# Minibinder substitutions against phloem protein 2

The target was phloem protein 2 from Cyperoideae.

Target sequence: MWKLWCCGAILPLVRGKKKSFQLNARAFSIIHSNNEKYWTWVRQSNSSFTEVAELLQVWWLEVHARINFENLSTETEYAVYLIFKTTPSSYGLDTIQEASVSVGSLSRKKFVCSKPSDETSLFTQIGLPVNRPDGWMELELGQFNCDHGTSDQEVVVGFKETNDNNEKSGLIIAGIELRPIQTV

Starting binder sequence: QRKFSLDDIAIAAELLSNNRNGELSEEDKEELREKVKDPEAQKELLEILEEILKRRRKKRKQRRKAQ

Co-folded model of the target and the binder:
Amino acid sequence: MWKLWCCGAILPLVRGKKKSFQLNARAFSIIHSNNEKYWTWVRQSNSSFTEVAELLQVWWLEVHARINFENLSTETEYAVYLIFKTTPSSYGLDTIQEASVSVGSLSRKKFVCSKPSDETSLFTQIGLPVNRPDGWMELELGQFNCDHGTSDQEVVVGFKETNDNNEKSGLIIAGIELRPIQTV
Amino acid sequence: QRKFSLDDIAIAAELLSNNRNGELSEEDKEELREKVKDPEAQKELLEILEEILKRRRKKRKQRRKAQ
Repeated sequence: MWKLWCCGAILPLVRGKKKSFQLNARAFSIIHSNNEKYWTWVRQSNSSFTEVAELLQVWWLEVHARINFENLSTETEYAVYLIFKTTPSSYGLDTIQEASVSVGSLSRKKFVCSKPSDETSLFTQIGLPVNRPDGWMELELGQFNCDHGTSDQEVVVGFKETNDNNEKSGLIIAGIELRPIQTV
Repeated sequence: QRKFSLDDIAIAAELLSNNRNGELSEEDKEELREKVKDPEAQKELLEILEEILKRRRKKRKQRRKAQ
């Protein structure tokens, strides 16, 4: 049984809550991630995110993650969060970025910003990051339903900003976390 | 506070990216007017974009003086 050996965790929940799921950045499809000019991989000690991707510089930021429904609870709505940090010297991240969540032909998009500034604060409908107790940031990328009888399906999660006028640096991606949306 | 549509935000992001350190051209403003159908949203969005670009110009001027 392989439970995303190097990149995922099943979190036991008190009171029989449905499981949360984490996917490490190593399991992502990251454009240019195999080129050390653009990305570097960094080991983390004392973290569930054992290896993280640091953006050195790109114009084309595009990240996708795929999660098979077989690992998820059925009849469950999930919220998807990008888990990340920014370095003190980061730049180009205070722009409007695109997040997406797709299941089959159904795709939902929203706009987010990984490093809010006085510019992005002028828009009330851009998703903004929240601090986590573990010292990382999280940014909701979207929501989806894991319906009964869909164990062969997958969710595709996207995060991108591909404007060739905007060079970007200093994003550190740890992974994504899928959390059940509380119903009762 | 006004809620903008996703299409409105998309055009705003494009215009800000294409005009990182400048001003909106009259062509940019006309594109905004054509694509943002609600006149009140159109006016507010234009004001936000002009303010953002003004702040960028001010920051650039301050950096030049500090050097």

All structures and binding outcomes here are predictions from modelled complexes, not measurements.

## Helices 1 and 3

The first mutant carried Ala13His in helix 1, where the alanine had rested against target Ile96. It was predicted to bind less avidly than the starting sequence, which remained the working design. The histidine reached target Phe111 as well as Ile96, but the binder shifted and its Ser17 lost a hydrogen bond to target Asn163. The ring was probably too bulky for this spot.

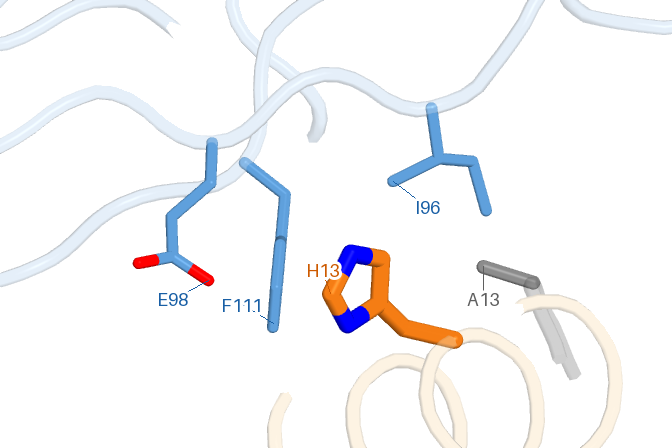
Ala13His, with the old side chain gray, the new one orange, and target Ile96, Glu98 and Phe111 blue. These views use one predicted model apiece and draw its polar contacts as dashes; the text goes by what most predictions agree on, which may be fewer bonds.

Arg55Met replaced a helix 3 arginine that formed a salt bridge with target Asp118 and hydrogen-bonded to its backbone. The binder's predicted hold stayed about the same, and the substitution was not kept. Methionine lay against target Asp118 and Glu119, and binder Glu51 settled on target Leu122, so packing may have offset the lost polar bonds.

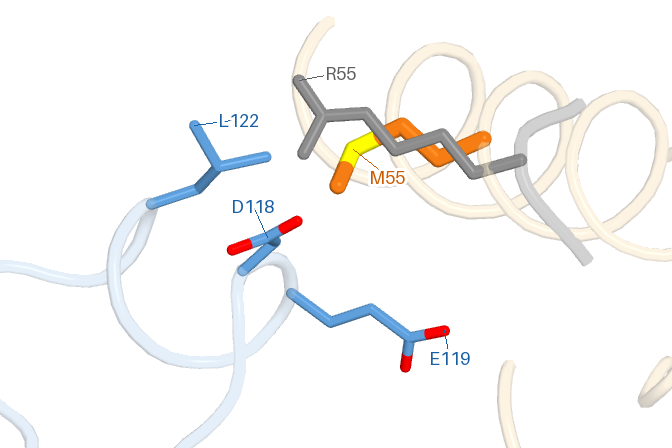
Arg55Met beside target Asp118, Glu119 and Leu122.

Ser17Lys changed a helix 1 serine that touched and hydrogen-bonded to target Asn163. The mutant showed a computed loss in affinity relative to the working design. It could not be placed reliably on the target, so no contacts explained the loss.

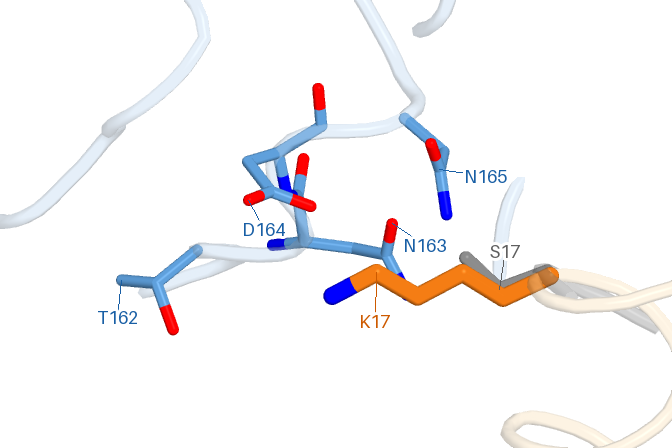
Ser17Lys superimposed on the earlier pose, with target Thr162, Asn163, Asp164 and Asn165.

Glu51Tyr altered a helix 3 residue that only grazed target Leu122. It made a roughly equivalent binder in the prediction and was set aside. The ring packed against target Glu119 and Leu122, while polar contacts were traded elsewhere: binder Asn18 gained a hydrogen bond to target Asn163, for example, and binder Lys59 lost its salt bridge to target Asp118. Gains and losses plausibly cancelled.

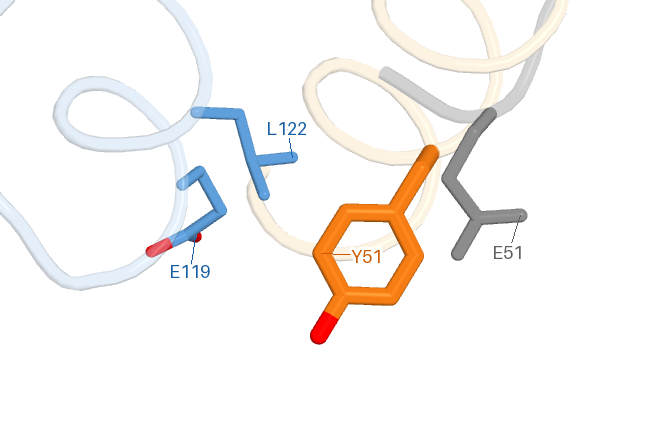
Glu51Tyr with target Glu119 and Leu122.

Ala13Val returned to the helix 1 alanine on target Ile96. This form was expected to grip about as tightly as the working design, and alanine stayed. Valine added contact with target Phe111, while binder Leu45 came off target Phe123. The site seemed to tolerate a modestly larger side chain without rewarding it.

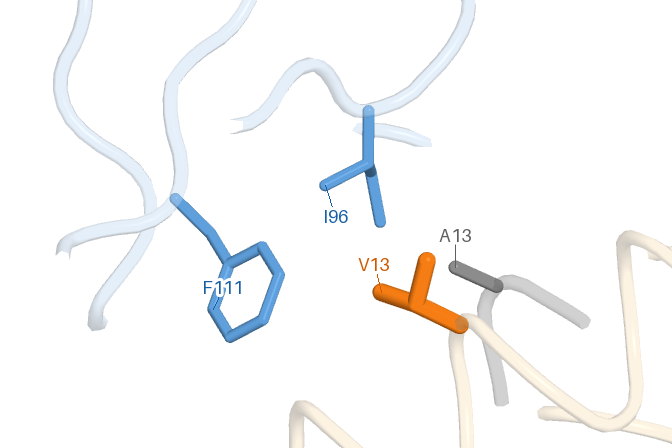
Ala13Val with target Ile96 and Phe111.

## The N-terminus and the loop after helix 1

One mutant combined Lys3Leu, Arg20His and Lys59Arg. Near the N-terminus, Lys3 had leaned on target Gln125. The loop residue Arg20 had hydrogen-bonded to target Asn166 and the Asn165 backbone, and Lys59 in helix 3 had paired with target Asp118. The combination was flagged as probably looser than the working design. The binder docked differently, with Leu3 making no lasting contact, His20 brushing target Glu119 and Arg59 brushing target Asp164. No single substitution could be blamed.

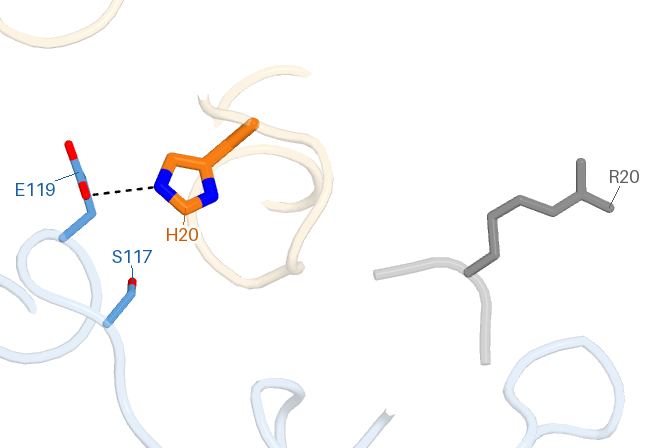
Arg20His near target Ser117 and Glu119, with the old binder overlaid on the new pose.

Arg20Tyr changed only the loop arginine that bonded to target Asn165 and Asn166. The mutant was predicted to bind far more avidly and became the working design. Tyrosine lay on a different patch, target Gly92, Asp94 and Thr95. Binder Gln1 gained hydrogen bonds to target Thr124 and the Leu122 backbone, although some contacts lapsed, including the bond from binder Ser17 to target Asn163. A rigid ring may have seated against this target loop better than a flexible arginine.

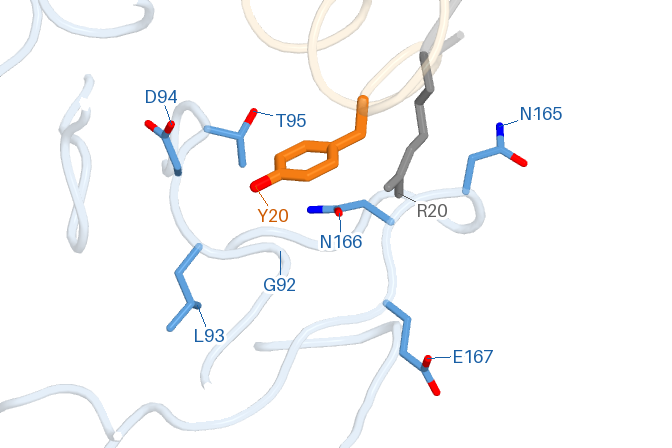
Arg20Tyr among target Gly92 to Thr95 and Asn165 to Glu167.

Tyr20Lys exchanged that ring on target Gly92, Asp94 and Thr95 for a flexible, positively charged chain. With lysine present, the modelled hold loosened greatly. Lys20 found no stable partner, and binder Ile9 and Leu16 left target Phe123 and Ile96, respectively. Positive charge apparently could not replace the ring's packing, even though the patch included an aspartate.

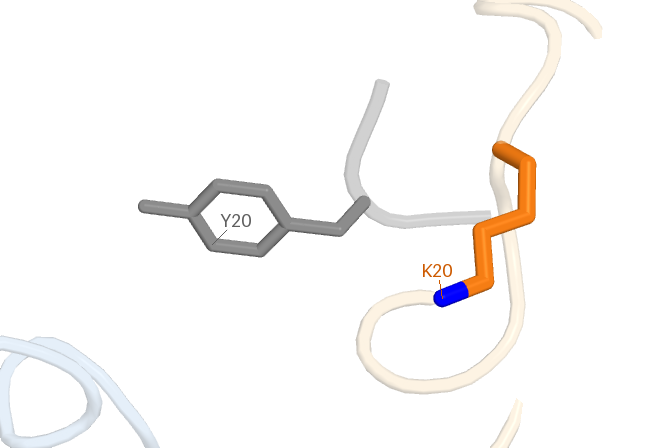
Tyr20Lys, with the old binder overlaid on the new pose and no target residue close enough to draw.

Lys3Arg altered an N-terminal residue that by now only skimmed target Gln125. The mutant showed a large predicted loss in affinity. The binder adopted another pose, in which Arg3 had no consistent contact. The charge was conserved, and the local contacts did not explain so large an effect.

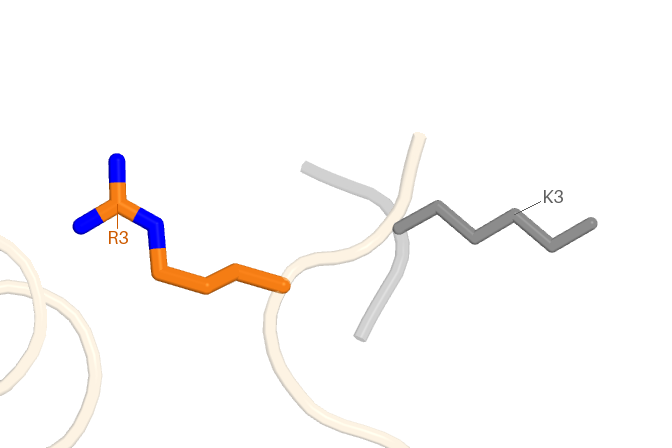
Lys3Arg, with the old binder placed on the new pose and no target residue within drawing range.

Tyr20Phe removed just the hydroxyl from the ring lying on target Gly92, Asp94 and Thr95. Relative to the working design, it made a poorer binder by prediction. Phenylalanine sat against target Asn165 and Asn166 instead, and binder Gln1 lost its hydrogen bonds. This suggested that the hydroxyl helped hold the ring on the polar patch around target Asp94.

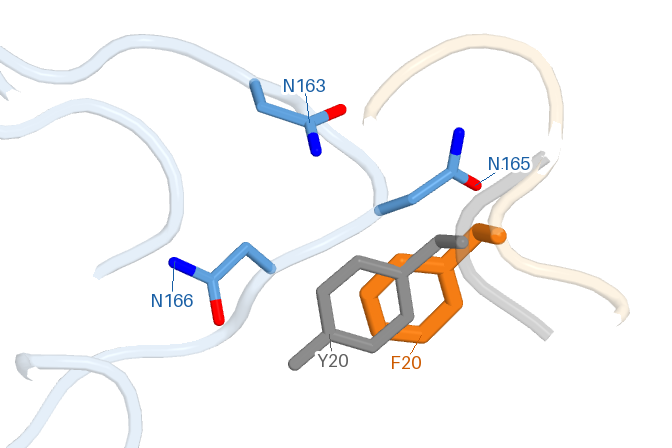
Tyr20Phe near target Asn163, Asn165 and Asn166, with the old binder overlaid on the new pose.

## The end of helix 1 and its adjoining loop

Asn18Gln lengthened a helix 1 amide that hydrogen-bonded to target Asn163 and Asn165. This form was computed to grip more tightly and became the working design, retaining Tyr20. Gln18 kept the bond to target Asn163 and packed against Asn165. Binder Tyr20 gained hydrogen bonds to the backbone of target Gly92 and Asp94, plus contact with Asn166. The extra methylene may have let the nearby tyrosine settle better in this setting.

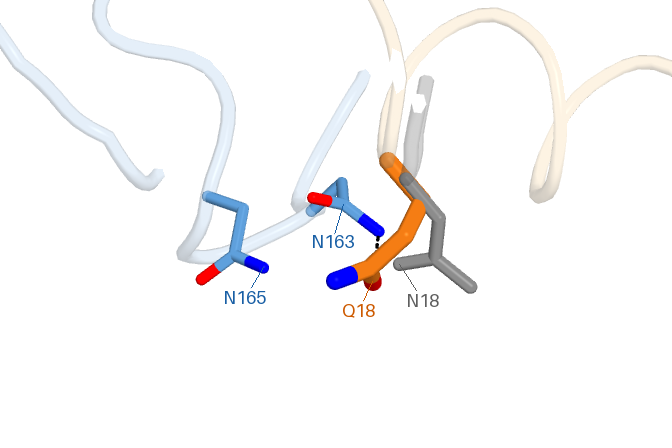
Asn18Gln with target Asn163 and Asn165.

Ser17Thr added a methyl group to the neighbouring serine, which now hydrogen-bonded to target Thr95 and touched Asn163. It was flagged as probably far looser than the working design. Threonine kept the Asn163 contact but lost the Thr95 bond, and the distant binder Gln1 lost its hydrogen bonds too. With these neighbours, the branched side chain may have changed how the helix sat.

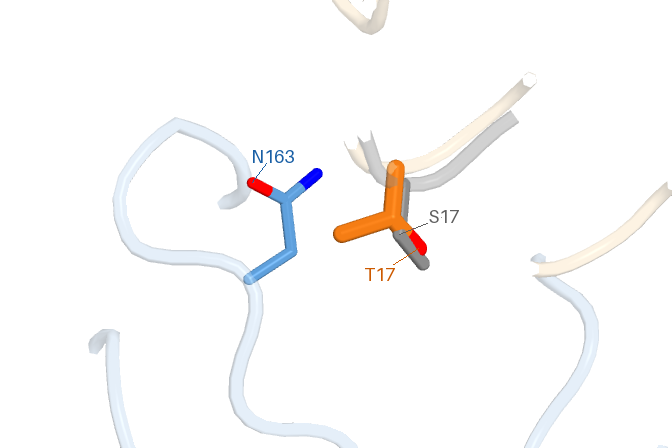
Ser17Thr beside target Asn163, with the old binder overlaid on the new pose.

Tyr20Arg restored the original loop residue in place of a tyrosine that engaged target Gly92, Asp94, Thr95 and Asn166. The mutant was expected to bind far less avidly than the working design. Arginine hydrogen-bonded only to target Asn166, and the bonds from binder Gln1 again disappeared. This supported the inference that tyrosine's hold on the target's Asp94 patch mattered.

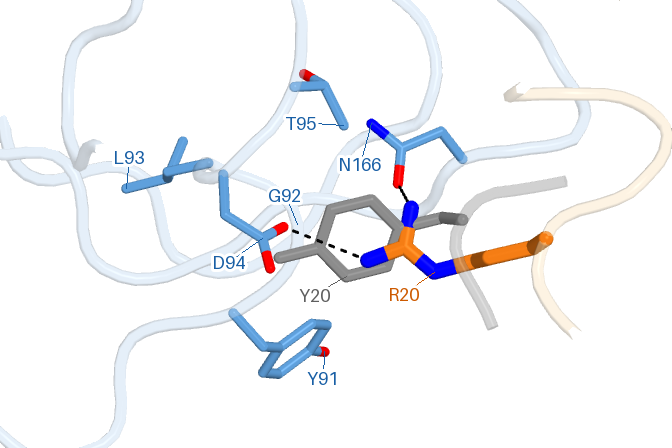
Tyr20Arg with target Tyr91 to Thr95 and Asn166.

## Helix 3 alongside helix 1

Leu16Lys, Ile52Leu and Arg56Lys were made together. In helix 1, Leu16 had covered target Ile96. In helix 3, Ile52 had packed against target Glu119 and Leu122, while Arg56 touched target Glu119 and hydrogen-bonded to the Asp94 backbone. With all three present, the predicted hold loosened sharply. No dependable pose emerged. Placing a charge beside the hydrophobic Ile96 of the target could have been costly, but the three effects could not be separated.

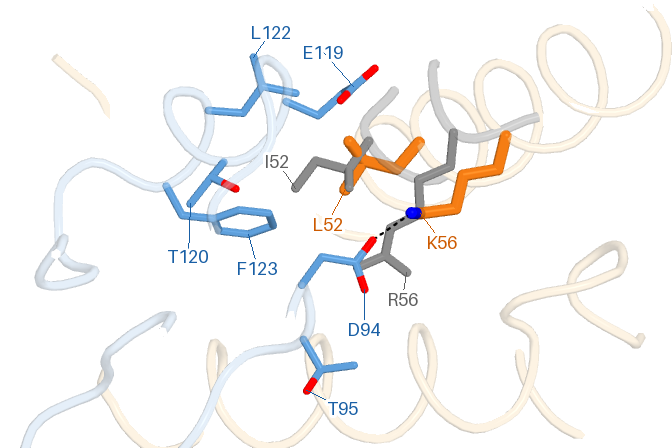
Ile52Leu and Arg56Lys with target Asp94, Thr95, Glu119, Thr120, Leu122 and Phe123.

Arg55Met was tried again, with the helix 3 arginine now lying against target Glu119 and Leu122. The mutant showed a large computed loss in affinity relative to the working design. Methionine touched target Asp118 instead, and binder Gln1 lost its hydrogen bonds. The same substitution had earlier been neutral, so its cost probably depended on how the rest of the binder was seated.

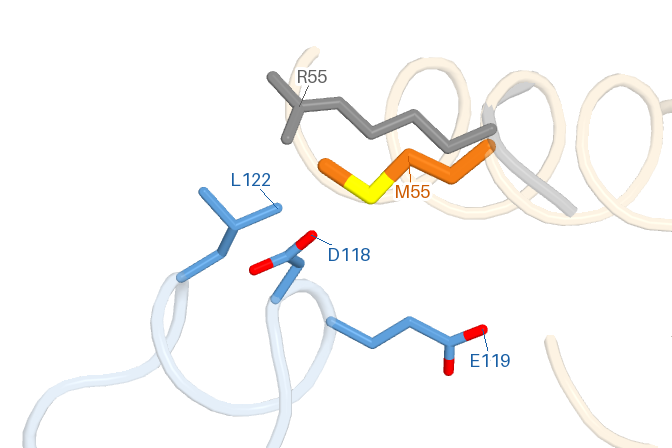
Arg55Met near target Asp118, Glu119 and Leu122, with the old binder overlaid on the new pose.

Another mutant joined Ser17Thr, Gln18Asn and Lys61Glu. In helix 1, Ser17 had hydrogen-bonded to target Thr95, and Gln18 had bonded to target Asn163 and touched Asn165. Lys61 in helix 3 had no persistent target contact. The combination made a better predicted binder and became the working design.

Binder Thr17 packed against target Thr95, Asn163 and Asn166, binder Asn18 bonded to target Asn163 and Asn165, and Glu61 stayed unengaged. Binder Leu6 reached target Lys109, and binder Arg56 gained a salt bridge to target Glu119. Binder Tyr20 left target Gly92 but gained a hydrogen bond to Asp94, while binder Leu16 came off target Ile96. Because Ser17Thr alone had fared badly, its effect seemed to depend on one or both accompanying substitutions.

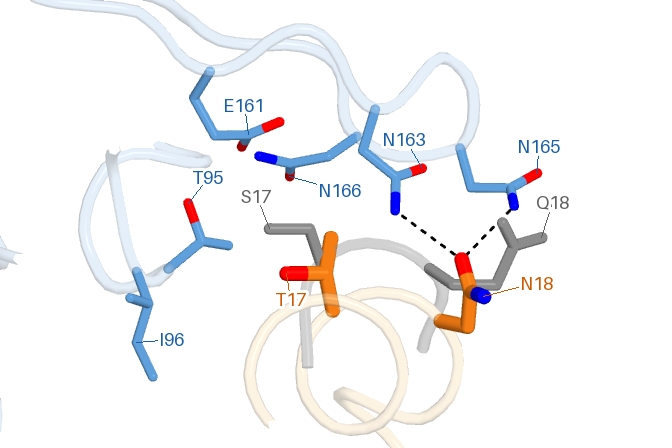
Ser17Thr and Gln18Asn with target Thr95, Ile96, Glu161, Asn163, Asn165 and Asn166.

## The whole interface

That mutant was the best overall, with a confidently modelled interface and far better predicted binding than the start. It carried Ser17Thr, Arg20Tyr and Lys61Glu, with position 18 back to asparagine.

Final binder sequence: QRKFSLDDIAIAAELLTNNYNGELSEEDKEELREKVKDPEAQKELLEILEEILKRRRKKREQRRKAQ

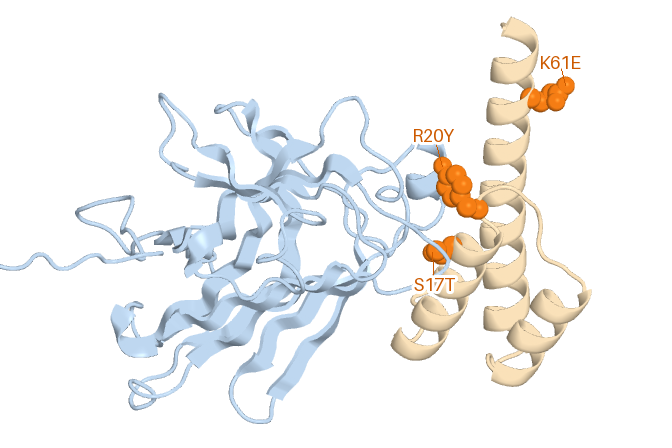
The final complex, with the target pale blue, the binder pale orange and side chains that differ from the start as orange spheres.

The predictions favored a hydrophobic binder face, built from Phe4, Leu6, Ile9, Ala10, Ala12, Ala13, Leu45, Ile48 and Ile52, over target Ile96, Phe111, Leu122 and Phe123. Position 13 suited a small side chain such as alanine or valine. Beside this face, binder Arg55 packed against target Glu119, with which binder Arg56 and Lys59 formed salt bridges.

The clearest preference was tyrosine at binder position 20, offering both a ring and a hydroxyl to the target loop around Asp94. Near target Asn163 and Asn165, the predictions favored a small hydroxyl-bearing residue at position 17 and an amide at 18, chosen together: serine with glutamine, or threonine with asparagine in the presence of Glu61. Hydrogen bonds from binder Gln1 to target Leu122 and Thr124 accompanied the better designs and vanished in several poorer ones.

The predictions argued against histidine at binder position 13, lysine at 17, arginine at 3, and lysine, arginine or phenylalanine at 20. They also disfavored methionine at 55 once Tyr20 and Gln18 were in place.